# Mutating a nanobody against a Microcella DUF2461 family protein

The target was a DUF2461 family protein from Microcella.

Target sequence: MSSHNLAPAVAWFERVAADNTREFWQRERSAYRSDVSGPFAALLAEVDRDASAWKVYRPHNDTRFGSDRGPLKTFIGALRVEPDGTGRYLQLDARGLLASSGMPFLAPDQLPRWRAALLDTPGSAFASAVERATAAGGTLKSGYPEPLVRAPRGVDPEHPRIVWLRWKGVEVYGRHAADAPDAAAAIRSTWDAGAEVCRWLAEHVGPSALERPRR

Starting nanobody, numbered sequentially along the chain: QVQLQESGGGLVQAGGSLRLSCAASGRTSSLNIMGWFRQAPGKEREFVTAISWSGGSTNYADSVKGRFTISRDNAKNTAYLQMNSLKPEDTAVYYCAGDKGKGMWGLFLADYWGQGTQVTVSS

Here is the predicted structure of the unmutated complex.
Amino acid sequence: MSSHNLAPAVAWFERVAADNTREFWQRERSAYRSDVSGPFAALLAEVDRDASAWKVYRPHNDTRFGSDRGPLKTFIGALRVEPDGTGRYLQLDARGLLASSGMPFLAPDQLPRWRAALLDTPGSAFASAVERATAAGGTLKSGYPEPLVRAPRGVDPEHPRIVWLRWKGVEVYGRHAADAPDAAAAIRSTWDAGAEVCRWLAEHVGPSALERPRR
Amino acid sequence: QVQLQESGGGLVQAGGSLRLSCAASGRTSSLNIMGWFRQAPGKEREFVTAISWSGGSTNYADSVKGRFTISRDNAKNTAYLQMNSLKPEDTAVYYCAGDKGKGMWGLFLADYWGQGTQVTVSS
Repeated sequence: MSSHNLAPAVAWFERVAADNTREFWQRERSAYRSDVSGPFAALLAEVDRDASAWKVYRPHNDTRFGSDRGPLKTFIGALRVEPDGTGRYLQLDARGLLASSGMPFLAPDQLPRWRAALLDTPGSAFASAVERATAAGGTLKSGYPEPLVRAPRGVDPEHPRIVWLRWKGVEVYGRHAADAPDAAAAIRSTWDAGAEVCRWLAEHVGPSALERPRR
Repeated sequence: QVQLQESGGGLVQAGGSLRLSCAASGRTSSLNIMGWFRQAPGKEREFVTAISWSGGSTNYADSVKGRFTISRDNAKNTAYLQMNSLKPEDTAVYYCAGDKGKGMWGLFLADYWGQGTQVTVSS
């Protein structure tokens, strides 16, 4: 049985979507912790004992890239990145929960390793890991930015794994209802579904220079 | 919170150089990564370069590698972008970003962004 009531957070995000303004924030901000960030943090602590490893994102949007979005996010998210370069993400919004894992933003030093591994023997192991992730209920998706339109330079456009070779990031994700009977188990099931893909990424792609500790 | 402010943009002829600055103020001790993105009209925001705050490790987009250099001055809480051998395709608004999260995922989802500085490279 879930110990978390997420209905107030879903309602908060529905209200933000209907009235995404600074006046809404001024009026409603006192409820943000009790309705949104508190319950979200409690859920996060249930799914991962190492809460200090997570960064929870703030409620305000950066409006310079899209002035029509409004000043507030319509979701709350949290991120944990591992020393091996893989990460896990949890989000709560009006549609409920989203969990994901992988390397959705391959750094310039990671992207060549991603492509080299897919072109060689490890590529078939990746395909098998994707099949098992899908069978376990995970969904593989391209990360960011959007994939190349054409084959990467020097890559056969007919390569069996060409779709993934065009990607610039990768993740396994799943969505769950906010009122799922055991939200923590649902979130863990999505991260578990992606675990083999993440192990492959850790082994064959590895961390960027930006994630590795200095020696 | 953290405030980021870019400076140093301008108009330059192809082959020229510019140096951008990104000054961070506020509770800057929590930043783990800073970087630069750029956006040309009608295009999506593009990663340019990043530097880890604790270790000084860097990464560069292929399109700028060898021409651009990111650095930091811890005493001033400032990141710098030295841009050499500029090309017309480098024309864009350049944005500084910073975050408490790690790696590229943290930077792409960064909580802190500057207002942008225009760089225009004439042919």

All structures and binding outcomes described here were predicted computationally, and none was measured.

## CDR3 and its neighbours in CDR2

The first trial, K100S in CDR3, ranked better and became the parent sequence. The binder's lysine had lain against target K55, putting like charges together, whereas serine formed a hydrogen bond with it. Binder D99 also gained a hydrogen bond to target Y57. Replacing a positive charge with a small polar group probably suited this basic patch.

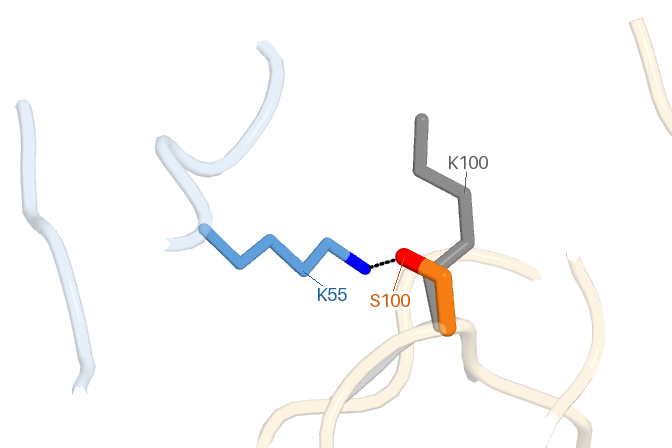
K100S beside target K55, with the old side chain in gray, the new one in orange and target residues in blue. The close-ups each come from a single predicted structure, whose polar contacts are dashed; a bond that most other predictions lack is treated as absent in the text.

L109T, also in CDR3, ranked far worse and was discarded. Leucine had rested against the ring of target Y57. Threonine is shorter and more polar, so it may have covered that ring poorly, but the model could not place this binder reliably.

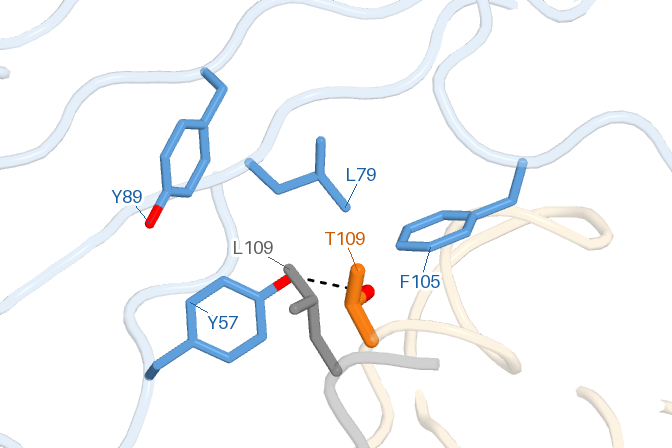
L109T with target Y57, L79, Y89 and F105.

With N59M + F108W, the design ranked better, and both mutations entered the parent sequence. In CDR2, methionine gave up asparagine's hydrogen bond to target D109 but lay along P108, D109, A209 and L210. In CDR3, tryptophan kept phenylalanine's contact with target F105 and reached Y144 and P145 as well. Both plausibly covered more nonpolar surface, although their contributions could not be separated.

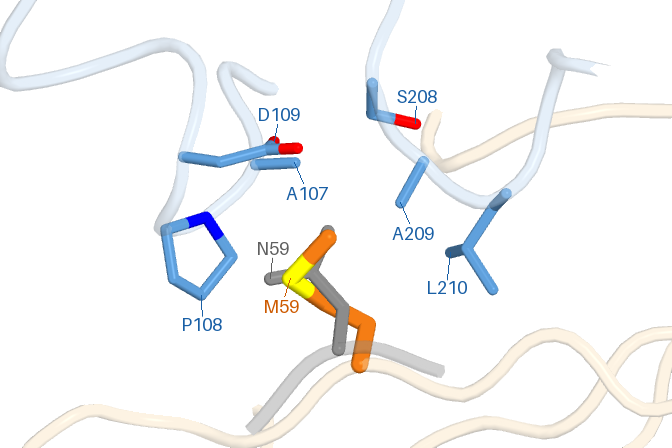
N59M among target A107, P108, D109, S208, A209 and L210.

D99W ranked far worse and was dropped. This CDR3 aspartate had formed a salt bridge with target K55 and a hydrogen bond with Y57. No dependable complex emerged for the mutant, but a bulky, neutral indole could not have preserved the salt bridge.

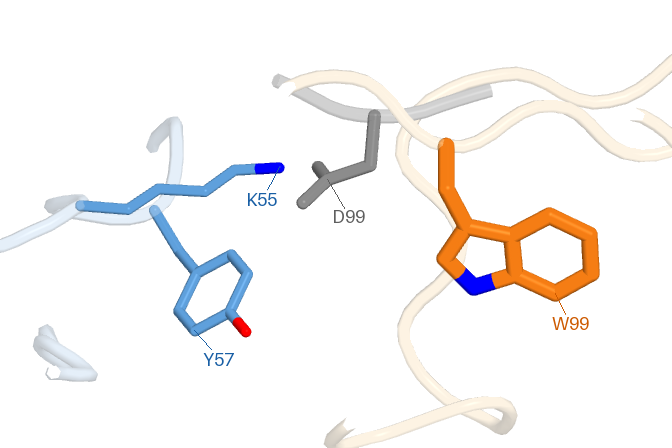
D99W beside target K55 and Y57.

The CDR3 pair K102T + G106Y ranked better and was carried forward. Binder position 102 stayed peripheral, exchanging a glancing contact with target V81 for others with L210 and E211. Glycine 106 had only brushed target Y57 and L79, whereas tyrosine settled against K55, L79 and V81 and hydrogen-bonded to the V81 backbone. Binder W105 also gained contact with V81, while D99 lost its bond to target Y57. Filling the space beside glycine seemed the likelier benefit, though neither mutation was tested alone.

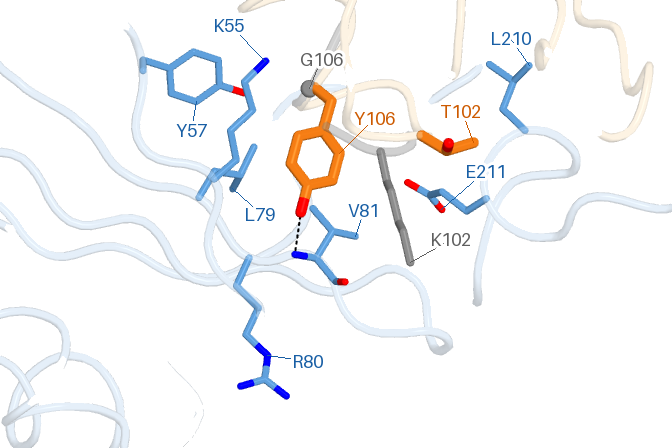
G106Y and K102T with target K55, Y57, L79, R80, V81, L210 and E211.

In CDR2, I51A + G55D ranked about the same, and the parent sequence was retained. Isoleucine had only grazed target L210, and neither alanine 51 nor either residue at binder position 55 touched the target consistently. A new backbone hydrogen bond between binder G103 and target L210 brought no evident advantage.

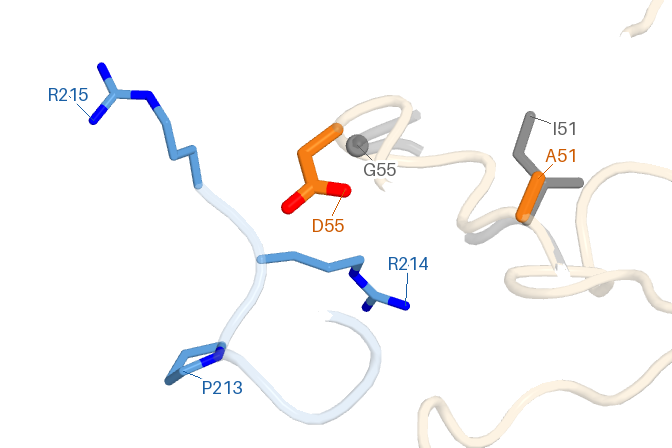
G55D and I51A, shown with target P213, R214 and R215.

G103K + D111N ranked far worse and was rejected. In CDR3, G103 had sat lightly against target L210 and E211, while D111 had paired with target K55 and contacted Y57 and R58. The mutant's placement was too uncertain to interpret. Removing a negative charge beside basic residues could have been costly, as could replacing a flexible glycine with lysine.

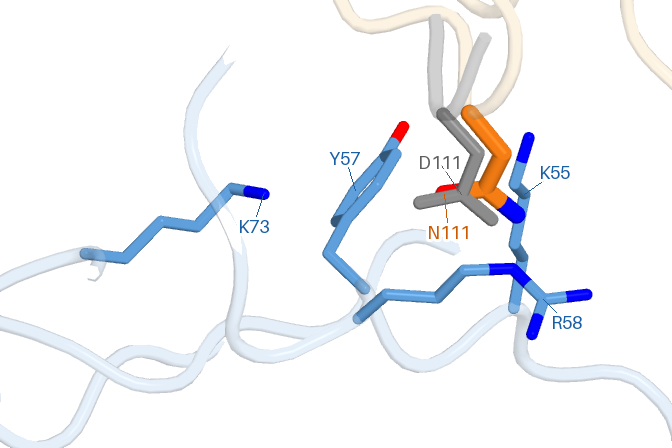
D111N with target K55, Y57, R58 and K73.

Y106V + L109Y ranked worse than the parent sequence and was not kept. Valine made only faint contacts with target K55, Y57, L79 and V81 and could not make tyrosine's hydrogen bond. The new tyrosine at 109 kept the contact with target Y57 and added F105. The thinner packing at 106 was a possible cause, but this trial could not assign responsibility.

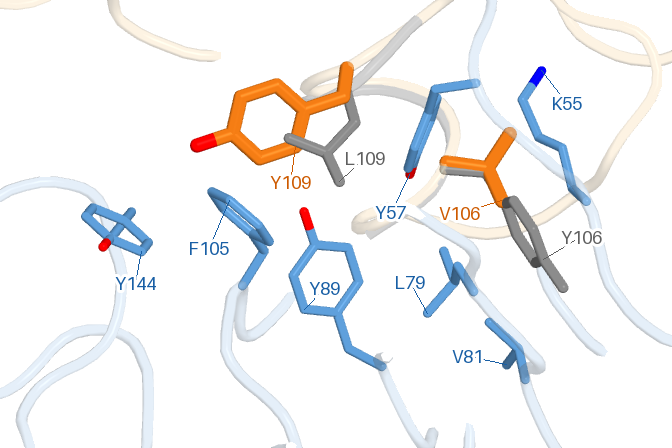
Y106V and L109Y with target K55, Y57, L79, V81, Y89, F105 and Y144.

## The surfaces around target L210 and Y57

The CDR2 mutations S52Y + S57T ranked far worse and were set aside. Both serines had been at the fringe of target L210. Tyrosine now pressed against L210 and E211, hydrogen-bonding to the latter, and threonine also met L210. However, the nanobody sat differently, and binder I33 and F47 lost their contacts with target L210 and P108, respectively. The added bulk apparently made new contacts at the expense of established ones.

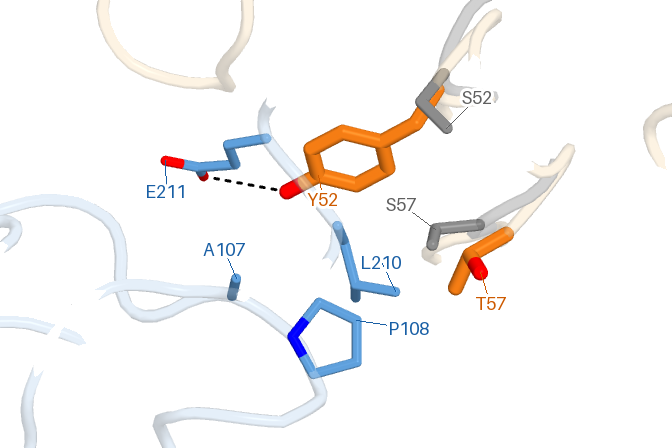
S52Y and S57T with target A107, P108, L210 and E211, the old binder superimposed on the new pose.

S57D + L109K left the ranking essentially unchanged, so the parent sequence stood. Aspartate replaced serine's light contacts with a salt bridge to target R212. Lysine kept leucine's contact with target Y57 and reached Y89, perhaps because its long methylene chain could stand in for a nonpolar side chain. Either both mutations were tolerated or their effects cancelled.

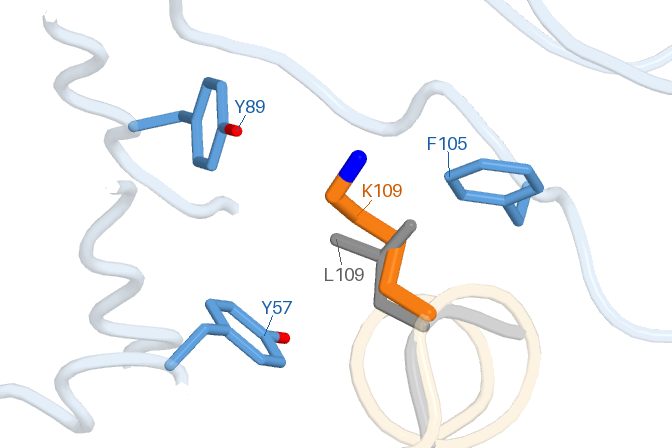
L109K with target Y57, Y89 and F105.

A50P + L109P ranked far worse and went no further. Proline at CDR2 position 50 still contacted target L210, but proline 109 nearly lost touch with target Y57. Binder D99 also loosened against target K55, and binder W105 lost target F105. Proline restricts the backbone and lacks an amide hydrogen, so either substitution might have distorted the binding surface.

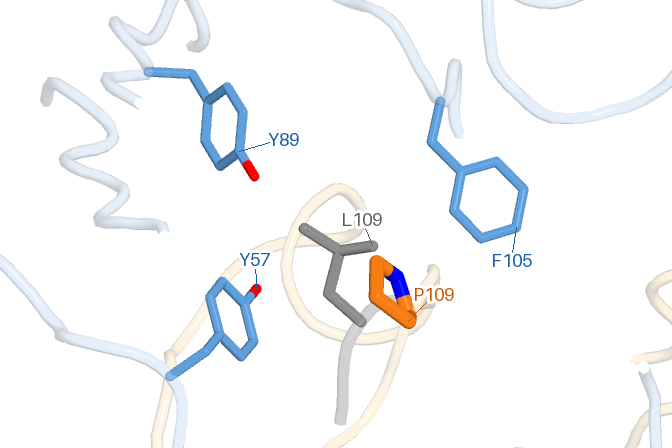
L109P with target Y57, Y89 and F105.

## CDR3 against target K55, Y57 and V81

The design carrying D99T + Y106L ranked far worse and was abandoned. Neither new residue held a consistent contact, so the salt bridge from 99 to target K55 and the hydrogen bond from 106 to target V81 both disappeared. The nanobody changed position, and binder W105 parted from target Y89 and F105. Losing these polar anchors together probably unsettled the loop.

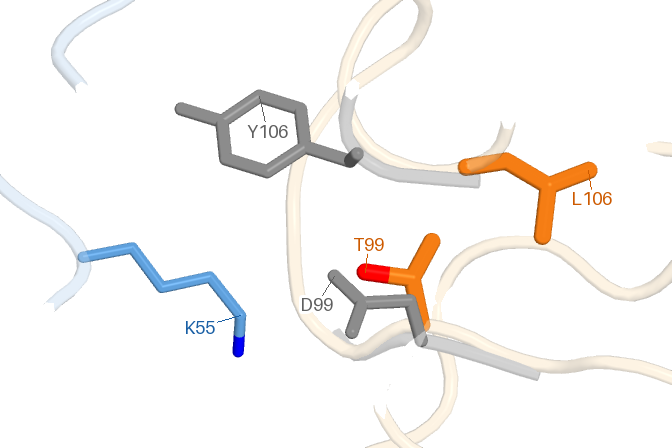
Y106L and D99T with target K55, the old binder overlaid on the new pose.

Tested alone, L109Y ranked worse and was not adopted. Tyrosine again touched target F105 as well as Y57, so the contacts did not explain the decline. It did show that the earlier Y106V + L109Y result need not have come from valine. Across the variants at 109, a fairly long, flexible side chain seemed to fit better than a short one or a ring.

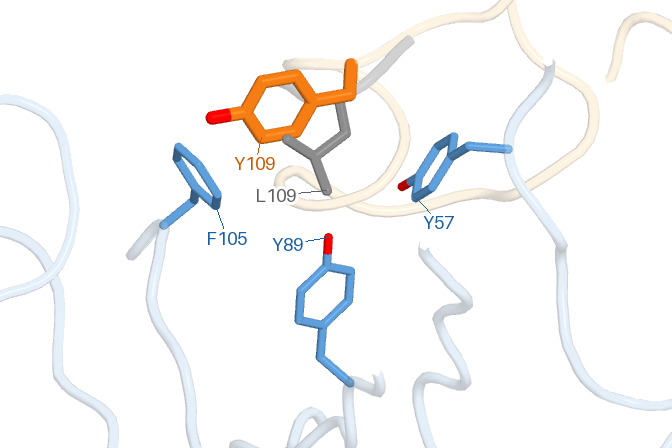
L109Y with target Y57, Y89 and F105.

Y106W ranked far worse, leaving tyrosine in place. Tryptophan still lay against target K55, L79 and V81 but made no hydrogen bond to the V81 backbone. Binder D99 lost its close packing with target K55, and binder D111 and Y112 lost theirs with target R58. The larger ring may have disturbed its neighbours while failing to replace the tyrosine hydroxyl.

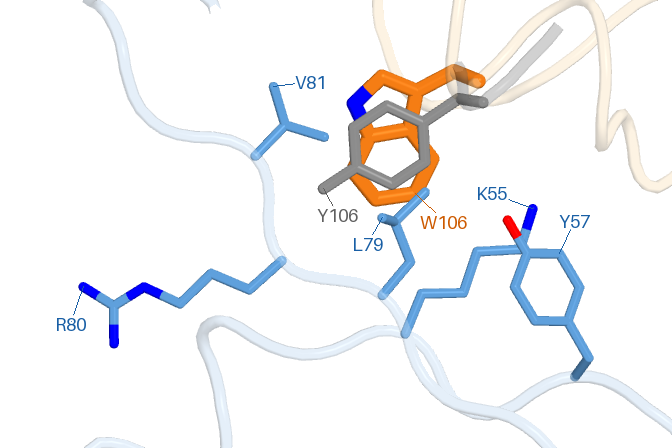
Y106W with target K55, Y57, L79, R80 and V81.

D99E + W105T ranked worse and was also discarded. Glutamate preserved the salt bridge with target K55. Threonine retained contacts with target L79, V81, P104 and F105 but could not reach G87 and Y89 as tryptophan had. Incomplete filling of this largely hydrophobic pocket was the more apparent loss, although the longer acid at 99 might have contributed.

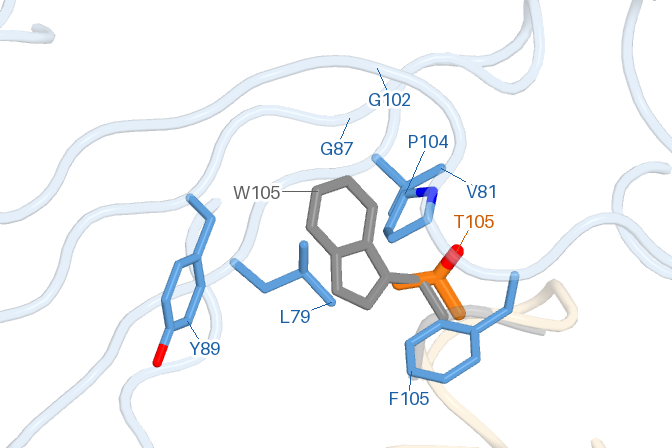
W105T among target L79, V81, G87, Y89, G102, P104 and F105.

## The CDR2 loop and CDR3 position 106

G55P ranked level with the parent sequence and did not replace it. Neither glycine nor proline at this CDR2 position maintained contact with the target. Together with the earlier aspartate variant, this suggested that the position contributed little to predicted binding.

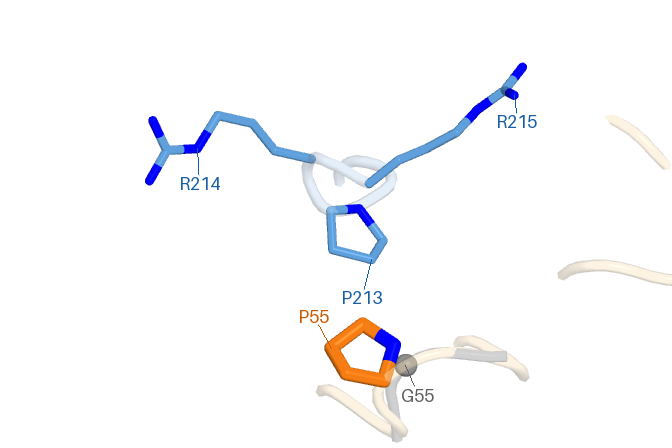
G55P, shown with target P213, R214 and R215.

Y106E ranked worse and was not retained. Although an acid might seem a natural partner for target K55, glutamate formed no salt bridge and contacted only V81, without the backbone hydrogen bond. Binder W105 also lost its contact with V81. The site appeared to favor tyrosine's combination of ring size and hydroxyl over a complementary charge.

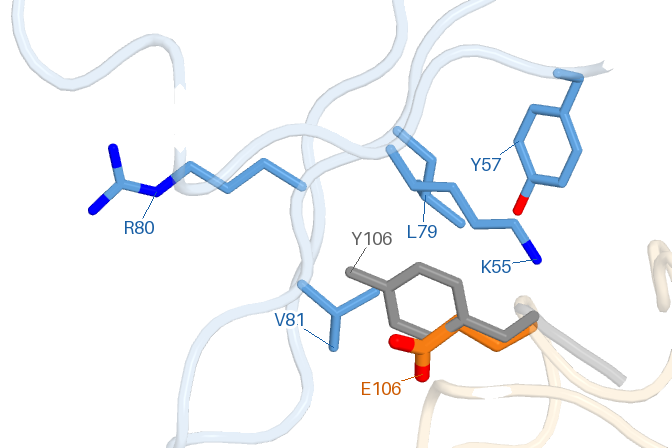
Y106E with target K55, Y57, L79, R80 and V81.

S57F ranked far worse, and the parent sequence was kept. Where serine had skimmed target A209 and L210, phenylalanine lay against A107, P108, L210 and E211. As with S52Y + S57T, the nanobody moved, separating binder I33 from target L210 and binder F47 from target P108. The ring probably could not be accommodated in the original orientation.

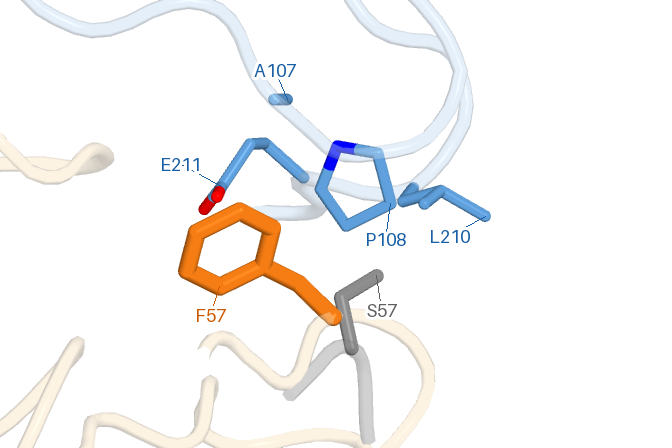
S57F with target A107, P108, L210 and E211, the old binder superimposed on the new pose.

## The resulting interface

The best design carried N59M + K100S + K102T + G106Y + F108W. It ranked far better than the starting nanobody, and its interface was predicted with confidence.

Final sequence: QVQLQESGGGLVQAGGSLRLSCAASGRTSSLNIMGWFRQAPGKEREFVTAISWSGGSTMYADSVKGRFTISRDNAKNTAYLQMNSLKPEDTAVYYCAGDSGTGMWYLWLADYWGQGTQVTVSS

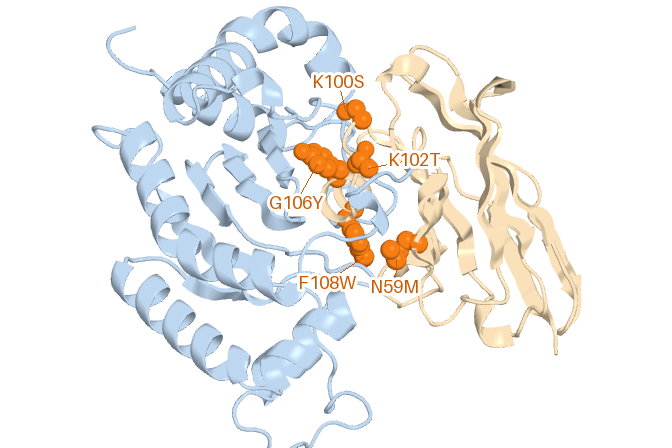
The final complex, with the target in pale blue, the binder in pale orange and side chains that differ from the start as orange spheres.

The predictions favored an aromatic CDR3 core. Binder W105 filled the pocket between target L79, V81, G87, Y89, P104 and F105, while binder W108 covered target F105 and P145. At binder position 106, tyrosine was preferred, combining packing with a hydrogen bond to the target V81 backbone. Leucine suited position 109 against target Y57, and lysine appeared tolerable there.

Around target K55 and R58, the predictions favored acids at binder positions 99 and 111 and a small, neutral hydrogen-bonding residue at 100. Target P108 and L210 took nonpolar contacts from binder I33, F47, A50 and M59. Framework residues, including Y95 and W113, enclosed target F65, although these were never varied.

The predictions argued against bulky residues at binder positions 52 and 57, loss of the acids at 99 or 111, shrinking W105, replacing Y106, and placing threonine, proline or tyrosine at 109. The evidence for 52, 105 and 111, and for proline at 109, came only from paired mutations and was less certain. New contacts were not enough in themselves, since several designs gained them while losing established ones and ranked far worse.